User: What surface of the target does this nanobody cover?

Model: It covers a set of strands, their adjoining loops and a neighbouring helical surface on an HPr-rel-A system PqqD family protein from Bacteroidota. All structures and binding effects discussed here are computed, not measured.

User: Here are the sequences, each numbered sequentially, without an antibody numbering scheme.

Target: MMNINRNIAISDTGFVFDPSSGDSYSLNPVGTEIIQLLKKQKTIEEIQVEIVSKYEVDDVQLEKDIIDFILTLEQYNLIENNE

Starting binder: QVQLVESGGGLVQPGGSLRLSCAASGFTSRIQAMAWFRQAPGKEREGVSWLYGGDDFTTYVDSVKDRFTISRHNANNTVYLQMNMLKPEDTAIYYCAALVPRREGMISPFEEYWGQGTQVTVSS

The predicted pose of the binder on its target:
């Protein structure tokens, strides 16, 4: 289960700040929704369902985009894969 | 040509206040956030406060929370840092930064554009 690190500040409009590193990041609207759903501990499947219902997008491409987004969050130390 | 100009630094007694200002010009890309950083002698530059775009989302490093306030005026591209209850540990060169997304996509790090800095000295 993936969890957003509790110390990360996330705005509703696409700003992410990591106080432990001082790094900051910009999110687009879809990225903002995904990160908020991860903060609520939603699974990739649950996230895909919610995003598809709002944005008429291809399911296969969206799943790949979500996986790539999560890998990027891991690279930035914004999430952890844990039990 | 991108420029950031800080002003308002100076010497102040502990417990005193200062207001820094920063004017940004020459940007062709949208500035998503403005920020203040500081660097004390012998230390690495650290973030102090951030203001995101037009939504007034602000955040602060814990050491200045409730003492410093970042804000913007109705005029474009000018941000302020109101510093109250200043302590000797706040002594540093303060830098204004403009944050522009480095790339498009769901998430991007910011490209940071810096001013030359303004010295703040809190004399004990």
């Amino acid at each position: 289960m993936m969890n957003i690190n509790r110390n990360i500040a996330i705005s509703d409009t696409g700003f992410v700040f990591d106080p432990s590193s001082g790094d900051s990041y910009s999110l687009n609207p879809v990225g903002t929704e995904i990160i908020q759903l991860l903060k609520k501990q939603k699974t990739i499947e649950e996230i895909q369902v919610e995003i598809v219902s709002k944005y008429e997008v291809d399911d296969v491409q969206l799943e790949k985009d979500i996986i790539d987004f999560i890998l990027t969050l891991e690279q930035y130390n914004l999430i952890e894969n844990n039990e | 040509q991108v420029q950031l100009v800080e002003s308002g630094g100076g010497l102040v007694q502990p417990g005193g206040s200062l207001r820094l200002s920063c004017a940004a010009s020459g940007f062709t890309s949208r500035i998503q956030a403005m920020a203040w950083f500081r660097q004390a002698p012998g230390k690495e530059r650290e973030g102090v406060s951030w203001l995101y775009g037009g939504d007034d989302f602000t955040t602060y490093v814990d050491s200045v929370k409730d003492r410093f306030t970042i804000s913007r005026h109705n005029a474009n591209n000018t941000v302020y840092l109101q510093m109250n209850m200043l302590k000797p540990e706040d002594t540093a060169i303060y830098y204004c930064a403009a944050l522009v997304p480095r790339r498009e996509g769901m998430i991007s790090p910011f490209e940071e554009y810096w001013g030359q800095g303004t010295q703040v000295t809190v004399s004990s």

Binder F110 in CDR3 rests against target F15, S24, Y25 and S26. In your view, does F110→W push affinity up or down?

Model: Neither direction, the prediction suggests. Tryptophan keeps those partners and adds a hydrogen bond to target S24. Binder F57 and M106 gain contacts, but binder Q32 loses its hydrogen bond to target S26 and binder P109 leaves target Y25, so the changes may cancel. The starting design remains the incumbent, the best so far.

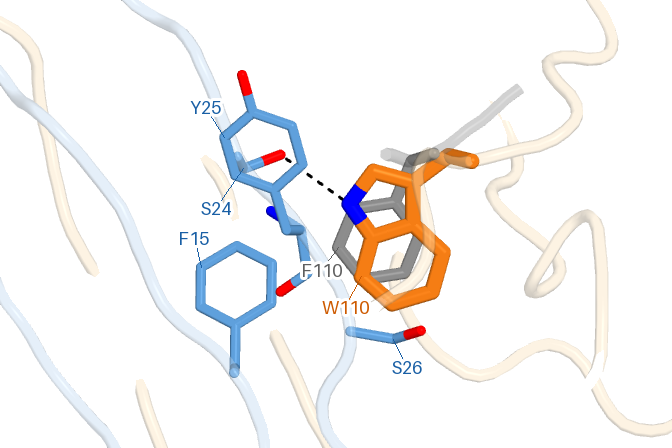
F110→W, with the old side chain gray, the new one orange, and target F15, S24, Y25 and S26 blue. Dashes in these pictures mark polar contacts in a single prediction; only those that persist from model to model count as bonds in the text.

User: Binder Y52 in CDR2 touches target T13, G14 and F15 and hydrogen-bonds to the T13 backbone, while binder P109 in CDR3 meets target Y25. True or false: Y52→I with P109→L makes a weaker binder.

Model: False, it is predicted to bind more strongly, and both mutations carry forward. I52 keeps only the F15 contact, and L109 still meets Y25. Leucine may fit that aromatic ring better, though this pair alone cannot assign the credit.

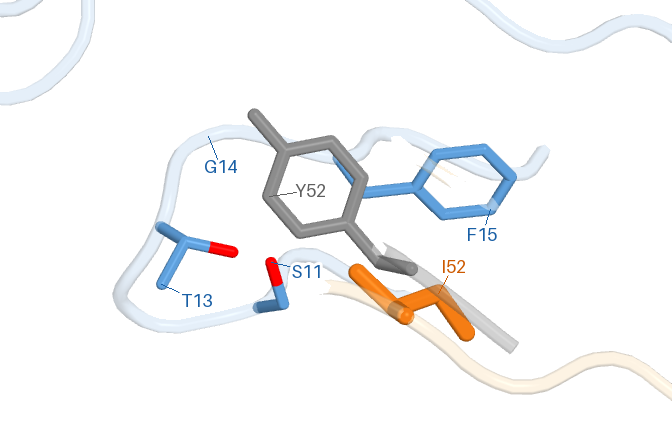
Y52→I beside target S11, T13, G14 and F15.

User: Binder M106 in CDR3 lies against target N28, V30, G31, I34, D65 and F69. Does the binder bind better with M106→F?

Model: No, predicted binding is about the same, so methionine stays. Phenylalanine retains the backbone hydrogen bond with target N28 and trades packing against N28 for I66. This largely helical patch seems to accept either hydrophobic side chain.

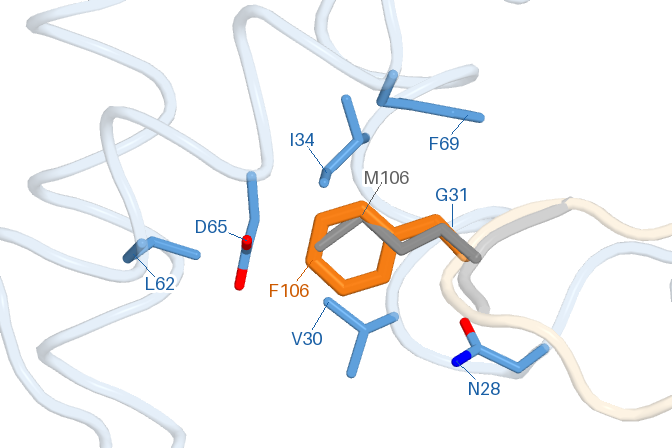
M106→F among target N28, V30, G31, I34, L62, D65 and F69.

User: Binder S108 in CDR3 pairs backbone to backbone with target S26. Would S108→A likely compromise the binder's hold?

Model: Yes, the modelled hold weakens, and serine stays. The backbone bond survives, but binder P101 loses contact with target S26. The serine hydroxyl may help shape CDR3.

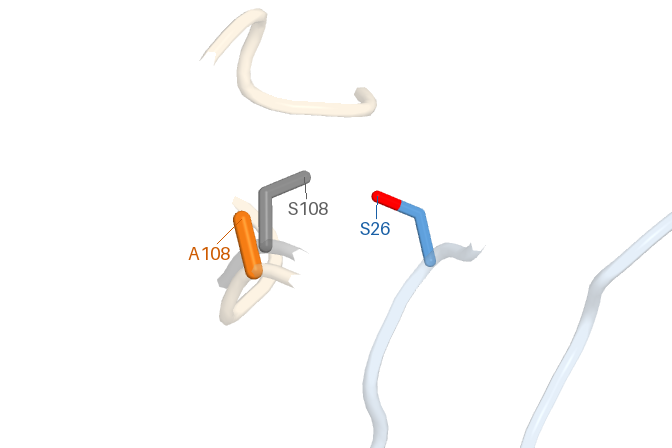
S108→A next to target S26.

User: Binder L109 leans on target Y25. What is the net effect of reverting it with L109→P?

Model: A large net loss in predicted binding. Proline still touches Y25, while binder W50 loses target F17. This isolates leucine as important alongside I52 and suggests that it drives the earlier gain, perhaps through better packing or a less constrained backbone.

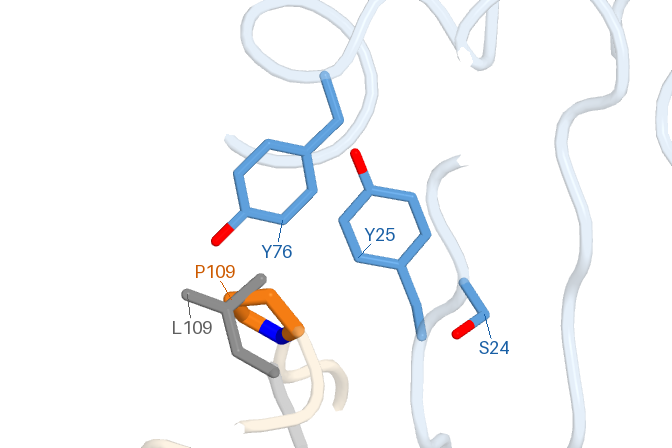
L109→P near target S24, Y25 and Y76.

User: In the incumbent, binder L99 in CDR3 contacts target F15. Do you think L99→F moves affinity up or down?

Model: Far down, by the prediction. No reliable bound arrangement emerges, so there are no new contacts to interpret. The larger ring may crowd the space around F15.

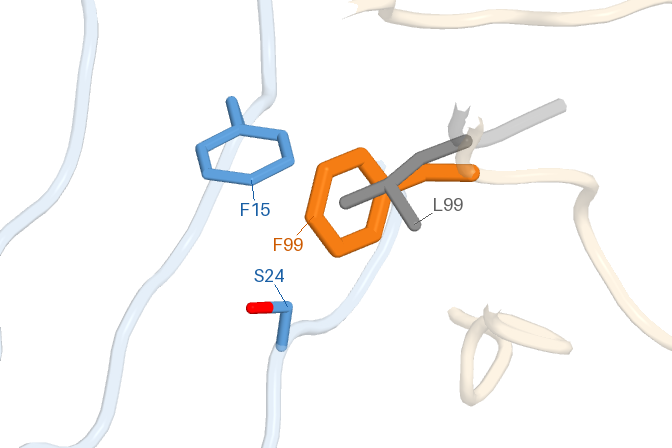
L99→F with target F15 and S24.

User: Binder A33 in CDR1 also touches target F15. True or false: A33→V weakens binding.

Model: True, computed binding becomes much weaker. Valine still reaches F15, but binder L99 no longer does. A branched side chain plausibly displaces its neighbour in a tight space. The incumbent keeps both A33 and L99.

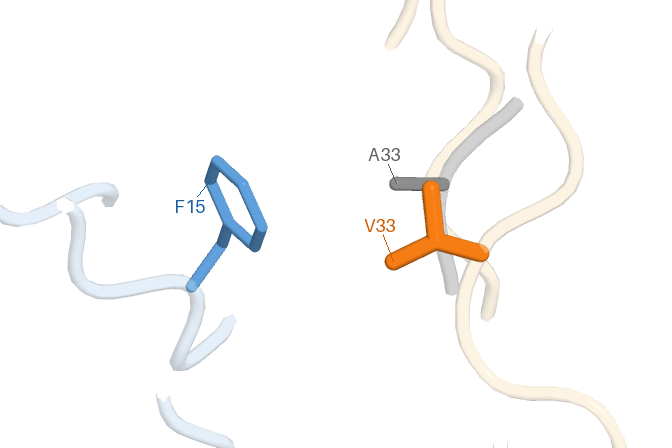
A33→V beside target F15.

User: Binder R30 in CDR1 has no lasting target contact, and M106 sits on the helical patch. Is binding better with R30→S and M106→F together?

Model: No, it is predicted to be about the same, and neither is kept. S30 makes no steady contact either, and F106 again reaches target I66. Since M106→F alone is also neutral, the arginine appears to contribute little.

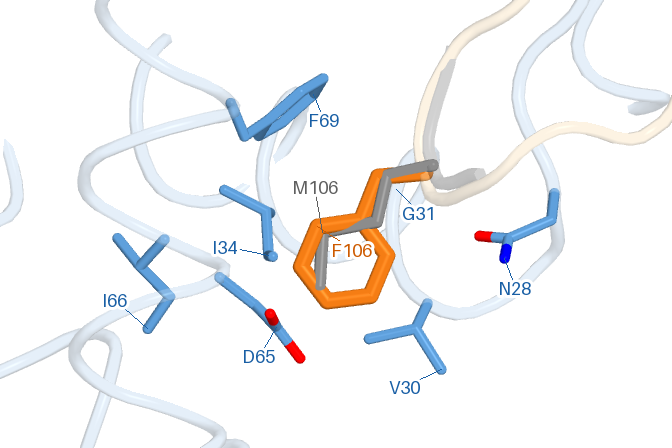
M106→F amid target N28, V30, G31, I34, D65, I66 and F69.

User: Would F110→Q, replacing the binder ring that spans target F15 and S24 through S26, be likely to compromise the hold?

Model: Yes, severely in the prediction, with no trustworthy placement of the binder. Polar, flexible glutamine probably cannot replace the broad nonpolar face that phenylalanine and tryptophan offer these strands.

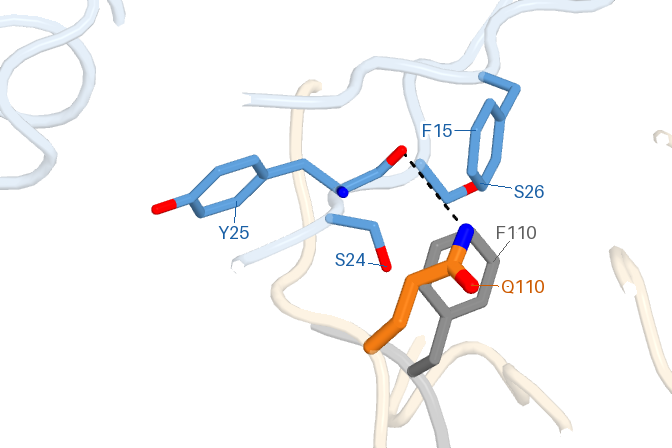
F110→Q with target F15, S24, Y25 and S26.

User: Binder I52 touches only target F15. What is the net effect when the incumbent becomes the I52→V variant?

Model: A net gain in predicted binding, making this the new incumbent. Valine keeps the contact, binder W50 and F57 now join it on F15, and binder T59 meets target F17. Trimming one carbon may let these neighbours settle closer, restoring contacts seen in the starting design.

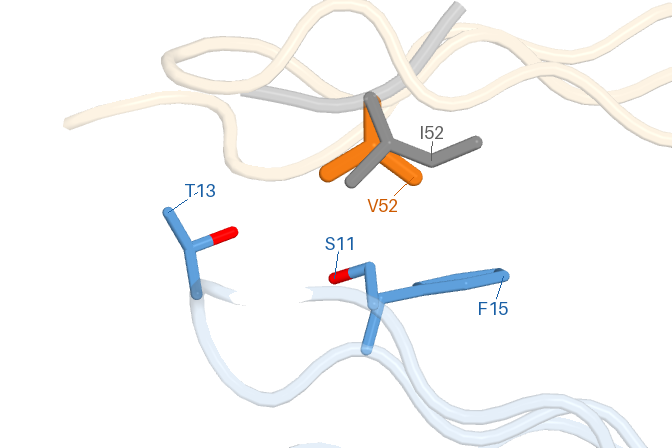
I52→V near target S11, T13 and F15.

User: Binder Q32 in CDR1 hydrogen-bonds to target S26 and the T13 backbone, and binder W50 in CDR2 covers target F15 and F17. Which way would you say Q32→Y with W50→L pushes affinity?

Model: Sharply down in the prediction, leaving no dependable model of the complex. Tyrosine might disrupt the hydrogen bonds, and leucine might leave a gap over the two rings, but either mutation or both could be responsible.

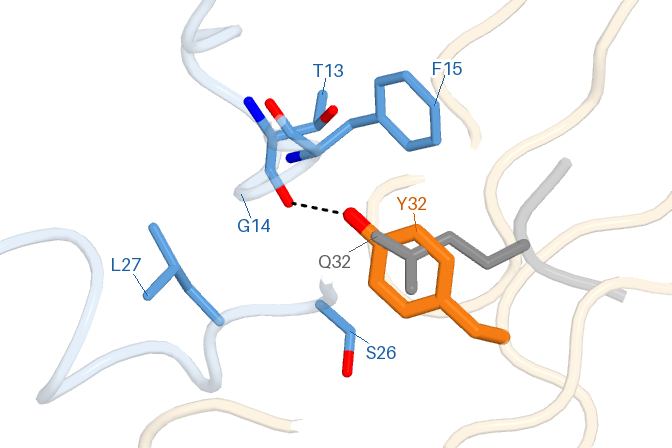
Q32→Y among target T13, G14, F15, S26 and L27.

User: True or false: F110→G, removing the binder side chain that meets target F15, S24, Y25 and S26, gives a weaker binder.

Model: True, it is expected to be far weaker, and its bound position is uncertain. Glycine probably leaves that surface uncovered and loosens the loop.

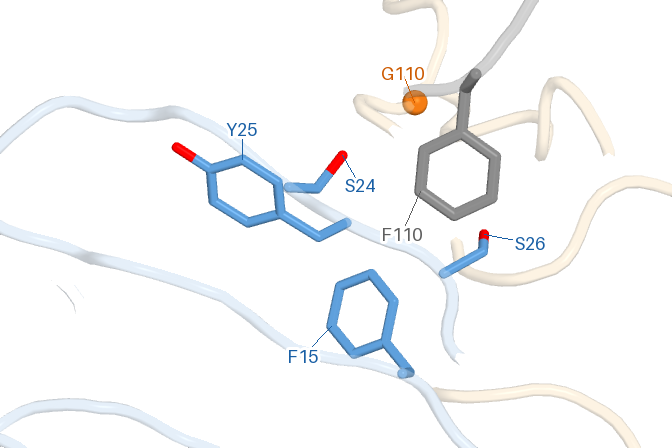
F110→G beside target F15, S24, Y25 and S26.

User: Binder D55 in CDR2 hydrogen-bonds to target S11 and T13 and to the backbone of D12 and T13. Does D55→E improve binding?

Model: No, computed binding is about the same, so aspartate stays. Glutamate preserves those bonds, and binder F57 gains target I10, but the longer side chain brings its negative charge near target D12. Repulsion may offset any benefit.

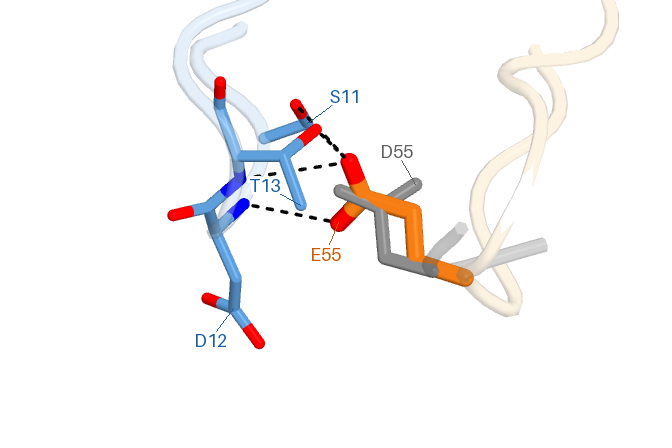
D55→E alongside target S11, D12 and T13.

User: Binder S108 pairs with the target S26 backbone, and binder F110 lies across the strands nearby. Would S108→F with F110→I likely loosen the hold?

Model: Yes, the predicted hold is far weaker, with no convincing bound structure. Bulk at 108 could distort the pairing, and isoleucine lacks a flat aromatic face. That fits the other variants at 110, but the two effects cannot be separated.

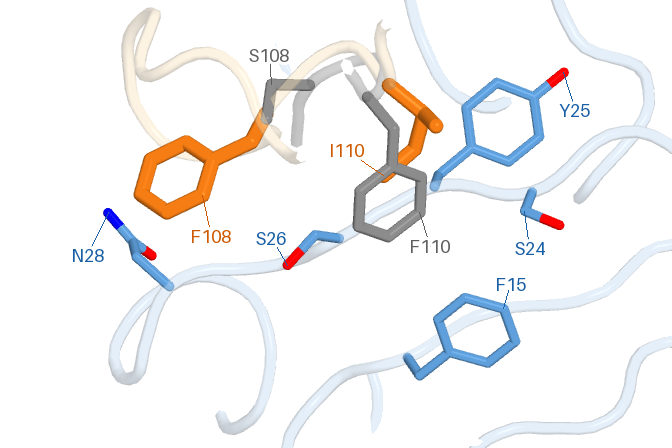
S108→F and F110→I with target F15, S24, Y25, S26 and N28.

User: Binder Q32 bridges target T13 and S26. What is the net effect of Q32→D?

Model: A large net loss in modelled binding, so glutamine stays. Aspartate only grazes S26, and both hydrogen bonds disappear. It is probably too short to span the gap, and its carboxylate cannot donate hydrogen bonds as an amide can.

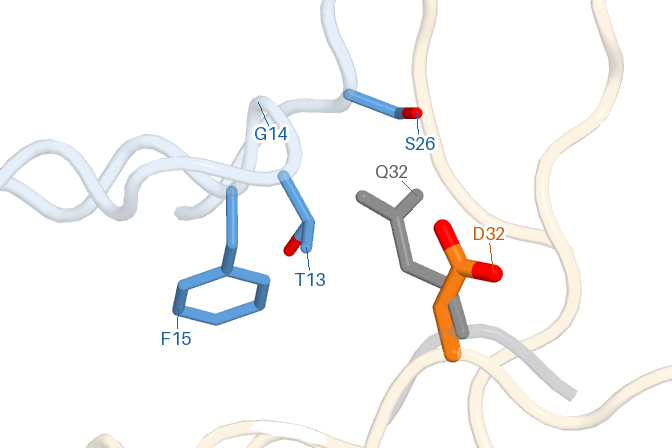
Q32→D near target T13, G14, F15 and S26.

User: With V52 in place, binder M106 still covers target N28 and the helical patch. Does this incumbent bind better with M106→F?

Model: No, the prediction is again about the same, and methionine remains. The backbone bond persists, and packing shifts from target N28 to I66 as before, apparently an even exchange.

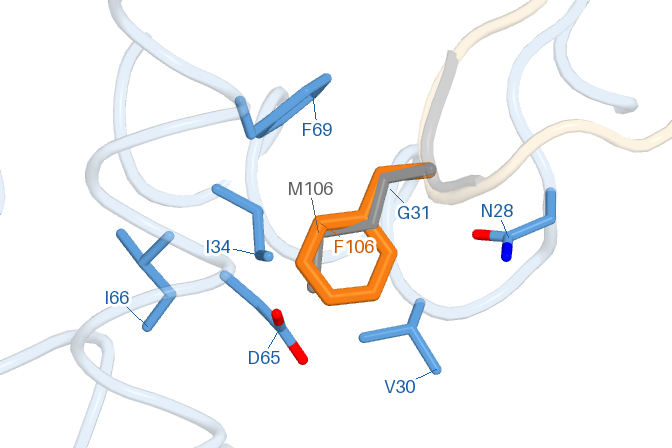
M106→F against target N28, V30, G31, I34, D65, I66 and F69.

User: Which design is best overall?

Model: The one carrying Y52→V and P109→L relative to the start. It is predicted to bind far better than the starting design, with moderate confidence in its interface.

Final binder: QVQLVESGGGLVQPGGSLRLSCAASGFTSRIQAMAWFRQAPGKEREGVSWLVGGDDFTTYVDSVKDRFTISRHNANNTVYLQMNMLKPEDTAIYYCAALVPRREGMISLFEEYWGQGTQVTVSS

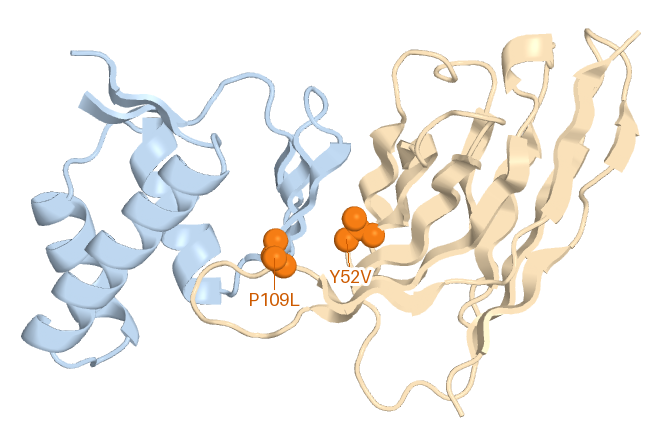
The final complex, with the target pale blue, the binder pale orange, and the changed side chains V52 and L109 as orange spheres.

User: What does this target want from a binder?

Model: The predictions favor closely fitted hydrophobic packing around target F15: a small residue at binder 33, leucine at 99, valine over isoleucine at 52, and an aromatic ring at 110. Binder W50, F57 and T59 extend that cover over target F15 and F17.

Along target Y25 through N28, they favor backbone pairing by binder 106 and 108, with serine at 108 and leucine at 109. The helical surface meets binder I107, which is never varied, and accepts methionine or phenylalanine at 106. For polar contacts, they favor glutamine at binder 32 to bridge target T13 and S26, while either acidic residue at binder 55 suits target S11 through T13.

They disfavor extra bulk at binder 33 or 99, aspartate at 32, alanine at 108, proline at 109, and loss of the aromatic ring at 110.